# Binding around a helix glycine on a nuclear transport factor 2 family protein

A glycine lies in a surface helix of the target, a nuclear transport factor 2 family protein from an unclassified Novosphingobium. Having no side chain, it leaves an open spot among proline, leucine, alanine and isoleucine neighbours.

Target sequence: MTSGAAAQNKAIVARFFETFSSGNVPALLDAMADGGSWWVSGRLEGMSGRYDKASFGPLVEGAKAIYKSGSLMITPVSMIAEGDRVAVEATGFAELADGRSYTPQYHFLVTVRDGKVFEVREYMDTQHAKDIFFGS

The binder is an 84-residue miniprotein that meets this site with its second and third helices.

Starting sequence: SLRILRERVKEASKYAKNNQKLRNLLEAAEEAPPKQFIIYHYAFKVQKEMVTEEYKENPTEELRKLIEALKELIEELKEIVKAQ

Predicted structure:
Amino acid sequence: MTSGAAAQNKAIVARFFETFSSGNVPALLDAMADGGSWWVSGRLEGMSGRYDKASFGPLVEGAKAIYKSGSLMITPVSMIAEGDRVAVEATGFAELADGRSYTPQYHFLVTVRDGKVFEVREYMDTQHAKDIFFGS
Amino acid sequence: SLRILRERVKEASKYAKNNQKLRNLLEAAEEAPPKQFIIYHYAFKVQKEMVTEEYKENPTEELRKLIEALKELIEELKEIVKAQ
């Protein structure tokens, strides 16, 4: 049986990814706590690294413009919550304007504070991202 | 250069009035740190392709000018990214 705090943190994180999947960047940033950050794993120039809210908004806006529907659908498969953190296994889906599909496999470690997302550590499917966004 | 990039963004913006996604992208590009320019380079290439398809269906002067402005913007981004 999941504790009340764990269940609430899972719900917060699920809603956060629903907002991400909607393509509504202002709402996504509003769901992030002040001083919040997003880190992307790997060594993909222009994608990997740490972003505060001010630099994350433009990154997401640029990325969503590549997708036919205007967003990347992130679907949590399972969640484990402990303390203020939620570990998320997820899949992604977007169709590109050129007809290709982007179907990354994800892990996210999300820190929740005061009902908002304070930190996201994204373990990105770097090989698939490289193939899709960097070509050849 | 960043100065030329901003000029290219302003020019494209003149012809993107009826394209909210592209207007959002152009605004975001002006705020983006240079390390993100590789993403914008690709994003603008995708958007230019979509505008080109629209132009084929409805060849207006506004769309023609937008395509040309996007070509210049994409080239400047390519040069900046290549220099990094």

All structures here are modelled, and every effect on binding is a prediction, not a measurement. Each design is built on and compared with the reference, meaning the best design so far.

## The centre of binder helix 3 and its surroundings

What happens on swapping the binder's alanine 43 to isoleucine?

Result: The design is predicted to bind worse. Ala43, on helix 3, rests against target Ile66. A branched side chain may be too bulky this close to the target helix, but the variant cannot be placed reliably, so there are no new contacts to confirm that.

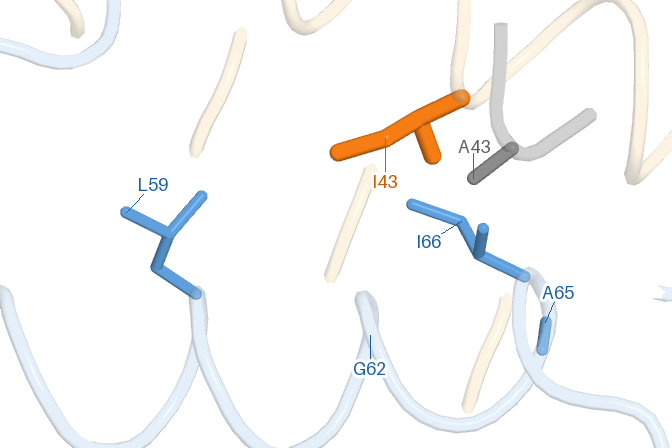
Alanine 43 to isoleucine, with the old side chain in gray, the new one in orange and target Leu59, Gly62, Ala65 and Ile66 in blue. Dashes in these pictures mark polar contacts in a single prediction; the text follows the consensus of the predictions, so the two can differ.

How do lysine 35 to leucine and isoleucine 39 to glutamine fare together?

Result: They bring a predicted loss. In the reference, Lys35 lies against target Tyr51, and Ile39 against target Met47 and Gly62. A polar amide may suit that nonpolar spot poorly, though the new binding arrangement is uncertain and neither swap can be blamed alone.

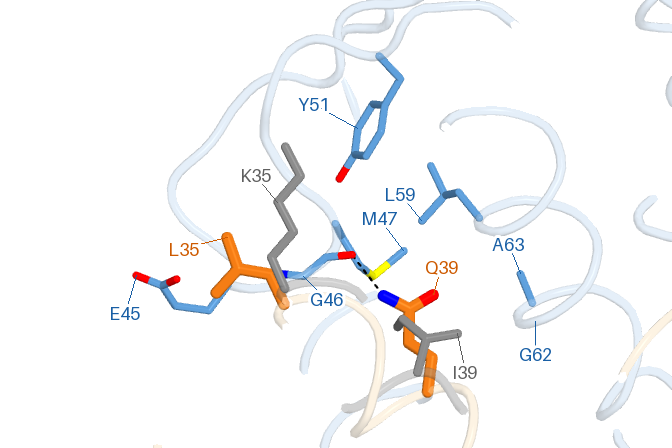
Lysine 35 to leucine and isoleucine 39 to glutamine, near target Met47, Tyr51 and Gly62.

What about leucine 25 to arginine with alanine 43 to glycine?

Result: The modelled interface deteriorates. Binder Leu25 and Ala43 originally cover target Ala65 and Ile66. Arginine brings charge to this nonpolar patch, while glycine removes a methyl group and tends to loosen helices. Either could matter, but the complex is too uncertain to tell.

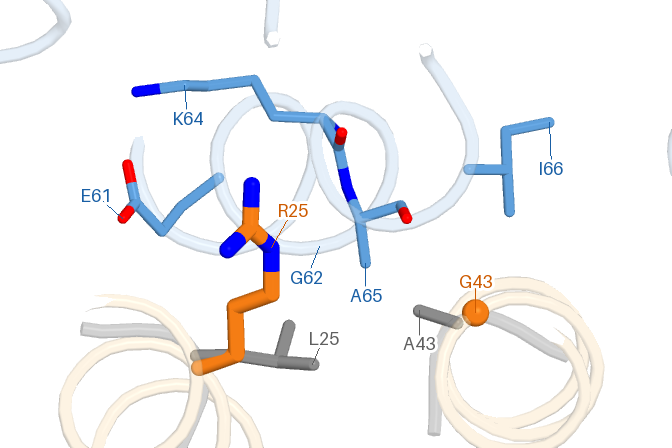
Leucine 25 to arginine and alanine 43 to glycine, facing target Gly62, Ala65 and Ile66.

## Binder helix 2 along the target helix

What does lysine 21 to arginine do?

Result: It gives a large predicted gain and becomes the reference. Lys21 only grazes the target loop from Lys68 to Gly70, whereas Arg21 hydrogen-bonds to the backbone of target Lys64, Tyr67 and Lys68. Its broad guanidinium group suits the carbonyls typically exposed where a helix ends. Binder Gln36 also adds contacts with target Pro58 and Leu59, and Ile39 with target Phe134, so the gain need not come from arginine's own bonds.

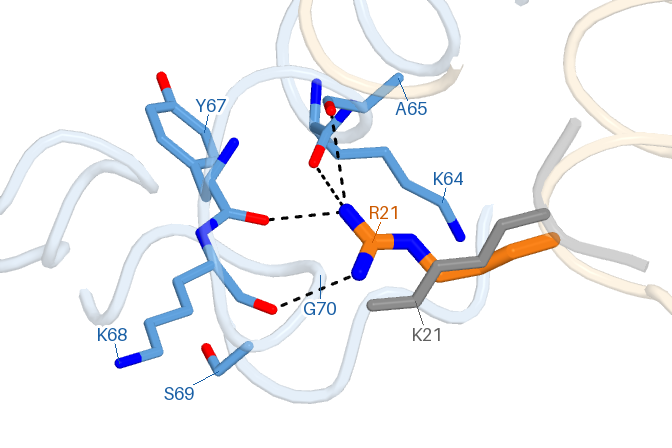
Lysine 21 to arginine, beside target Lys64, Tyr67, Lys68 and Gly70.

How does the interface respond to alanine 28 to leucine?

Result: The design is predicted to bind far worse. Ala28 touches target Glu61, and leucine reaches Pro58 as well. Some contacts form elsewhere, but binder Arg21 and Gln36 lose their hydrogen bonds to the backbone of target Lys68 and Ser55, respectively. The extra bulk plausibly shifts how the binder sits.

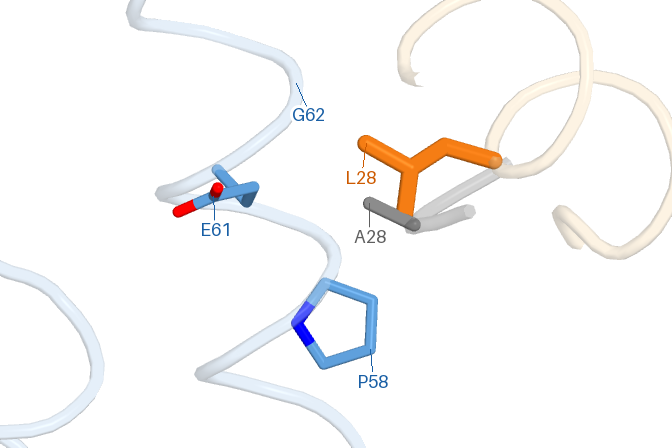
Alanine 28 to leucine, opposite target Pro58, Glu61 and Gly62.

## The start of binder helix 3, by target Tyr51

What follows from glutamine 36 to histidine?

Result: The modelled interface deteriorates sharply. Gln36 hydrogen-bonds to the backbone of target Ser55 and Leu59 and leans on Pro58 and Leu59. Histidine touches target Tyr51 and Leu59 without those bonds. Its rigid ring may fit this space less well than an open-chain residue.

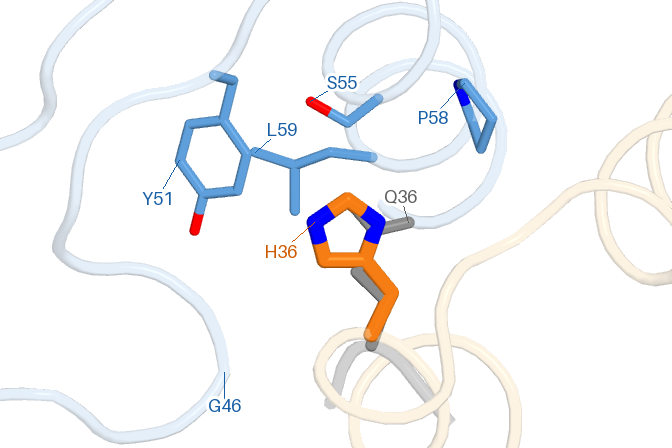
Glutamine 36 to histidine, among target Tyr51, Ser55, Pro58 and Leu59.

And next door, lysine 35 to histidine?

Result: A large predicted loss follows. Lysine's long hydrocarbon stem lies against target Tyr51, while histidine only brushes that ring and target Gly46. The shorter, stiffer side chain probably cannot follow the same path.

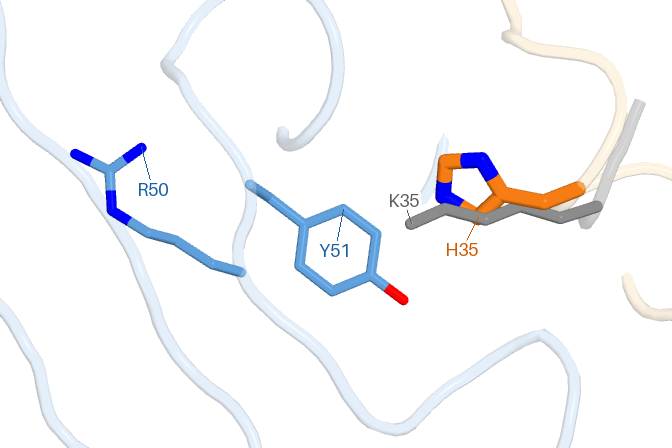
Lysine 35 to histidine, next to target Arg50 and Tyr51.

## The target's nonpolar surface, from Pro58 to Ile66 and Phe134

What comes of pairing isoleucine 38 to arginine with tyrosine 40 to phenylalanine?

Result: The modelled interface improves, and both swaps enter the reference. Arg38 keeps isoleucine's contact with target Phe134. Phe40 stays over target Pro58 and Gly62, giving up tyrosine's hydrogen bond to the Pro58 backbone. Binder Ala28 and Ala43 gain contacts with target Pro58 and Ile66, while Gln36 loses some of its own. The helices may settle together more snugly, but the credit belongs to the pair.

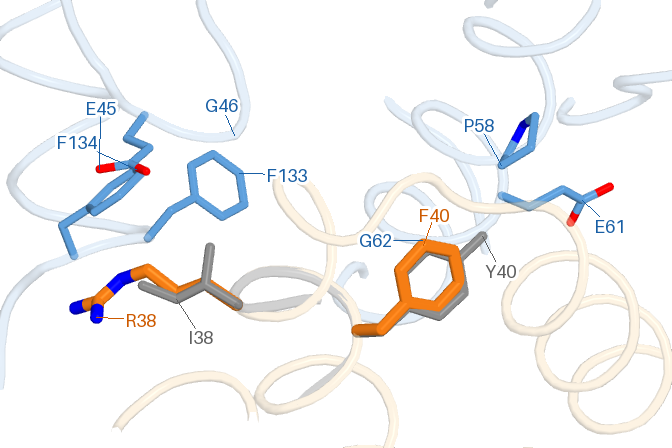
Isoleucine 38 to arginine and tyrosine 40 to phenylalanine, with target Glu45, Pro58, Gly62 and Phe134.

Where do leucine 25 to valine and valine 46 to leucine lead?

Result: This design is predicted to bind much worse. Val25 still touches target Ala65, and Leu46 keeps target Ile66 while extending to Ala97 and Asp98, so the contacts do not explain the loss. Valine's weaker helix preference at 25 and crowding at 46 are both possible causes.

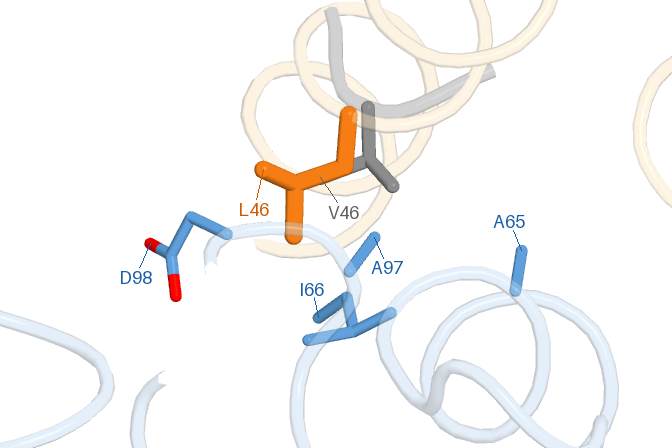
Valine 46 to leucine, near target Ala65, Ile66, Ala97 and Asp98.

What is the effect of tyrosine 42 to lysine?

Result: There is a predicted gain, and Lys42 is carried forward. Tyr42 contacts target Ile66 and Phe133 and hydrogen-bonds to Arg100. Lysine keeps only the Ile66 contact and puts its positive charge near that of Arg100, which looks unfavorable. The benefit may arise elsewhere, since binder Pro33 now meets target Ser55 and binder Arg38 bonds to the backbone of target Glu45.

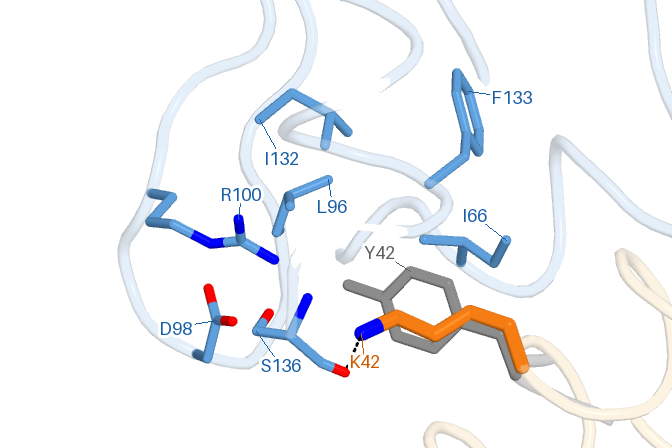
Tyrosine 42 to lysine, beside target Ile66, Asp98, Arg100 and Phe133.

## The target stretch from Tyr51 to Gly62

How does glutamine 36 to methionine fare alongside valine 46 to alanine?

Result: Predicted binding is about the same, and the reference stays. Met36 keeps target Tyr51 and Leu59, trading the Ser55 hydrogen bond for contact with Pro58. Ala46 largely withdraws from target Ile66. Gains and losses, here and elsewhere in the interface, may cancel.

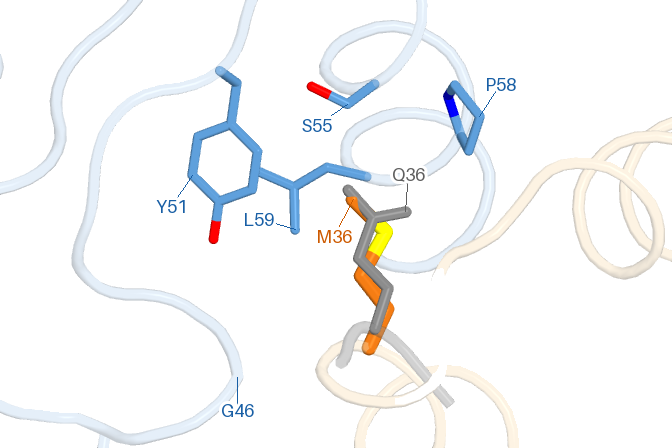
Glutamine 36 to methionine, among target Tyr51, Ser55, Pro58 and Leu59.

What changes with phenylalanine 40 to methionine?

Result: The swap brings a predicted loss. Both side chains cover target Pro58 and Gly62, although binder Arg38 loses its bond to target Glu45. A flat ring, which both phenylalanine and tyrosine offer, probably lies better on proline and bare glycine backbone than a flexible chain does.

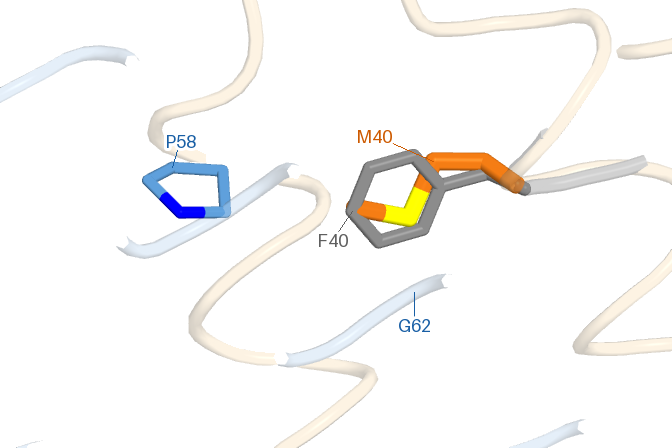
Phenylalanine 40 to methionine, over target Pro58 and Gly62.

How does asparagine 24 to threonine compare?

Result: The modelled interface holds level, and the swap is not kept. Asn24, on helix 2, scarcely reaches target Glu61. Threonine makes fuller contact, which apparently counts for little at this edge of the site.

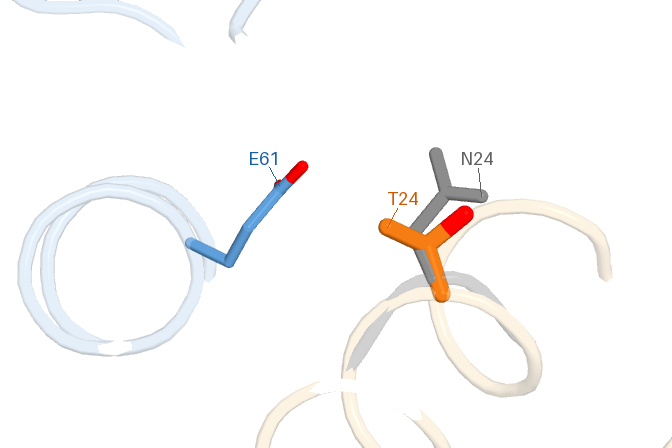
Asparagine 24 to threonine, beside target Glu61.

What do glutamine 36 to asparagine and glutamine 47 to methionine do together?

Result: The design is predicted to bind about as well, leaving the reference in place. The shorter Asn36 gives up target Ser55 and Leu59 and instead hydrogen-bonds to target Tyr51 and the Gly46 backbone. Met47 cannot keep glutamine's bond to the backbone of target Ala65. The new bonds may offset the lost ones.

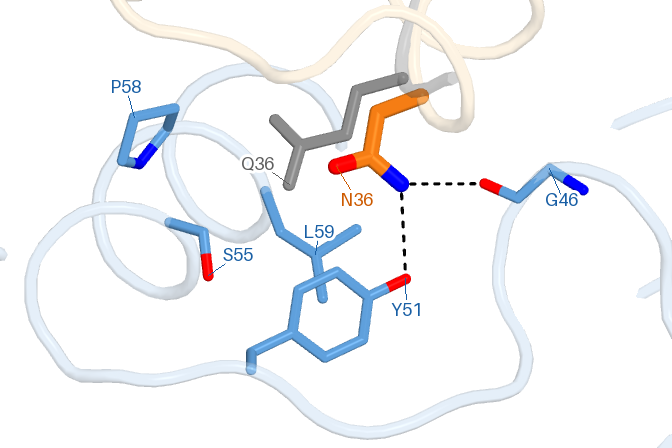
Glutamine 36 to asparagine, with target Gly46, Tyr51, Ser55 and Leu59.

What happens with alanine 28 to lysine?

Result: The predicted loss is large. Lysine touches target Pro58 and Glu61 just as alanine does, and forms no salt bridge with the glutamate. The contacts show no clear cause, but the similar outcome with leucine suggests that this position has room only for a small side chain.

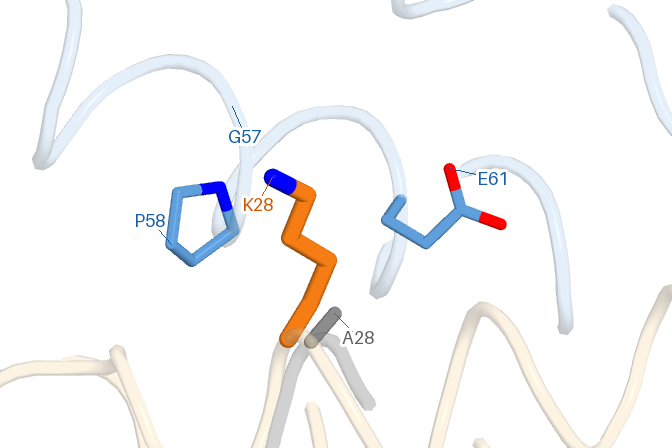
Alanine 28 to lysine, opposite target Gly57, Pro58 and Glu61.

## The target loops flanking the helix

How does the site take isoleucine 39 to histidine?

Result: The modelled interface deteriorates. Ile39 nestles among target Met47, Gly62, Phe133 and Phe134. Histidine gains Gly46 and a bond to the Glu45 backbone but leaves Gly62 and Phe133, while binder Gln36 lets go of target Ser55 and Leu59. As the earlier design with glutamine here also suggests, this pocket seems to prefer a hydrocarbon.

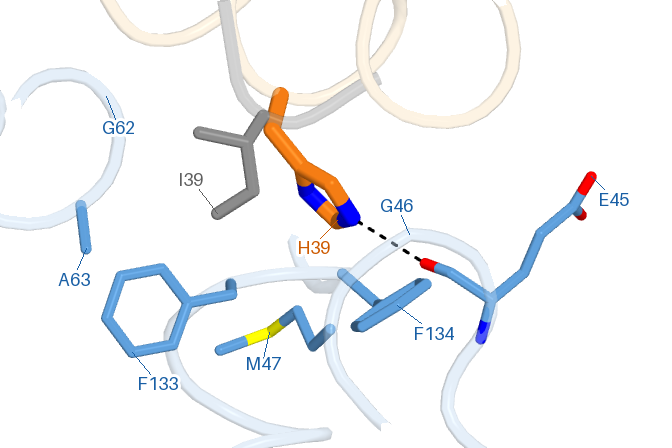
Isoleucine 39 to histidine, among target Glu45, Met47, Gly62, Phe133 and Phe134.

What does arginine 21 to glutamine do?

Result: Predicted binding is essentially unchanged, and the reference keeps arginine. Gln21 only skims the end of the target helix, with none of arginine's backbone bonds to Lys64, Tyr67 and Lys68. Those bonds therefore seem dispensable in this reference, and the contacts leave the large predicted gain over lysine partly unexplained.

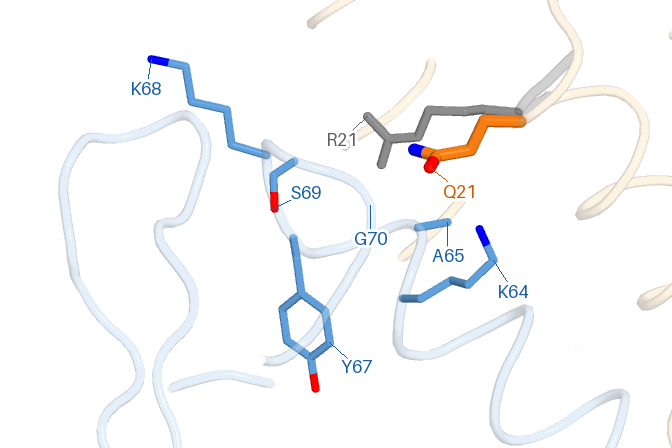
Arginine 21 to glutamine, beside target Lys64, Ala65, Tyr67 and Lys68.

## The whole interface

The best design overall combines lysine 21 to arginine, isoleucine 38 to arginine, tyrosine 40 to phenylalanine and tyrosine 42 to lysine. It is predicted to bind far better than the start, and its interface is modelled with confidence.

Final sequence: SLRILRERVKEASKYAKNNQRLRNLLEAAEEAPPKQFRIFHKAFKVQKEMVTEEYKENPTEELRKLIEALKELIEELKEIVKAQ

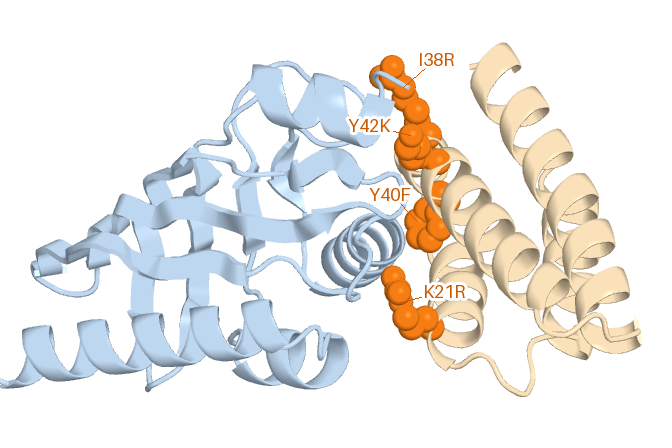
The final complex, with the target in pale blue, the binder in pale orange and side chains that differ from the start as orange spheres.

The predictions favor a close, nonpolar fit around target Gly62. On the binder, that means isoleucine at 39 reaching target Met47, Phe133 and Phe134, an aromatic ring at 40 over target Pro58, and alanines at 28 and 43. Leu25 and Val46 extend the fit over target Ala65 and Ile66, though neither is tested alone.

Around this centre, the predictions favor long, flexible side chains: arginine or glutamine at 21, lysine at 35 and 42, and arginine at 38, the last supported only together with Phe40. Position 36 suits glutamine and accepts methionine or asparagine in paired swaps.

They argue against bulk at 28 and 43, polar residues at 39, methionine at 40, histidine at 35 or 36, and Val25 combined with Leu46. On this target, a side chain that touches more residues can still be predicted to bind worse.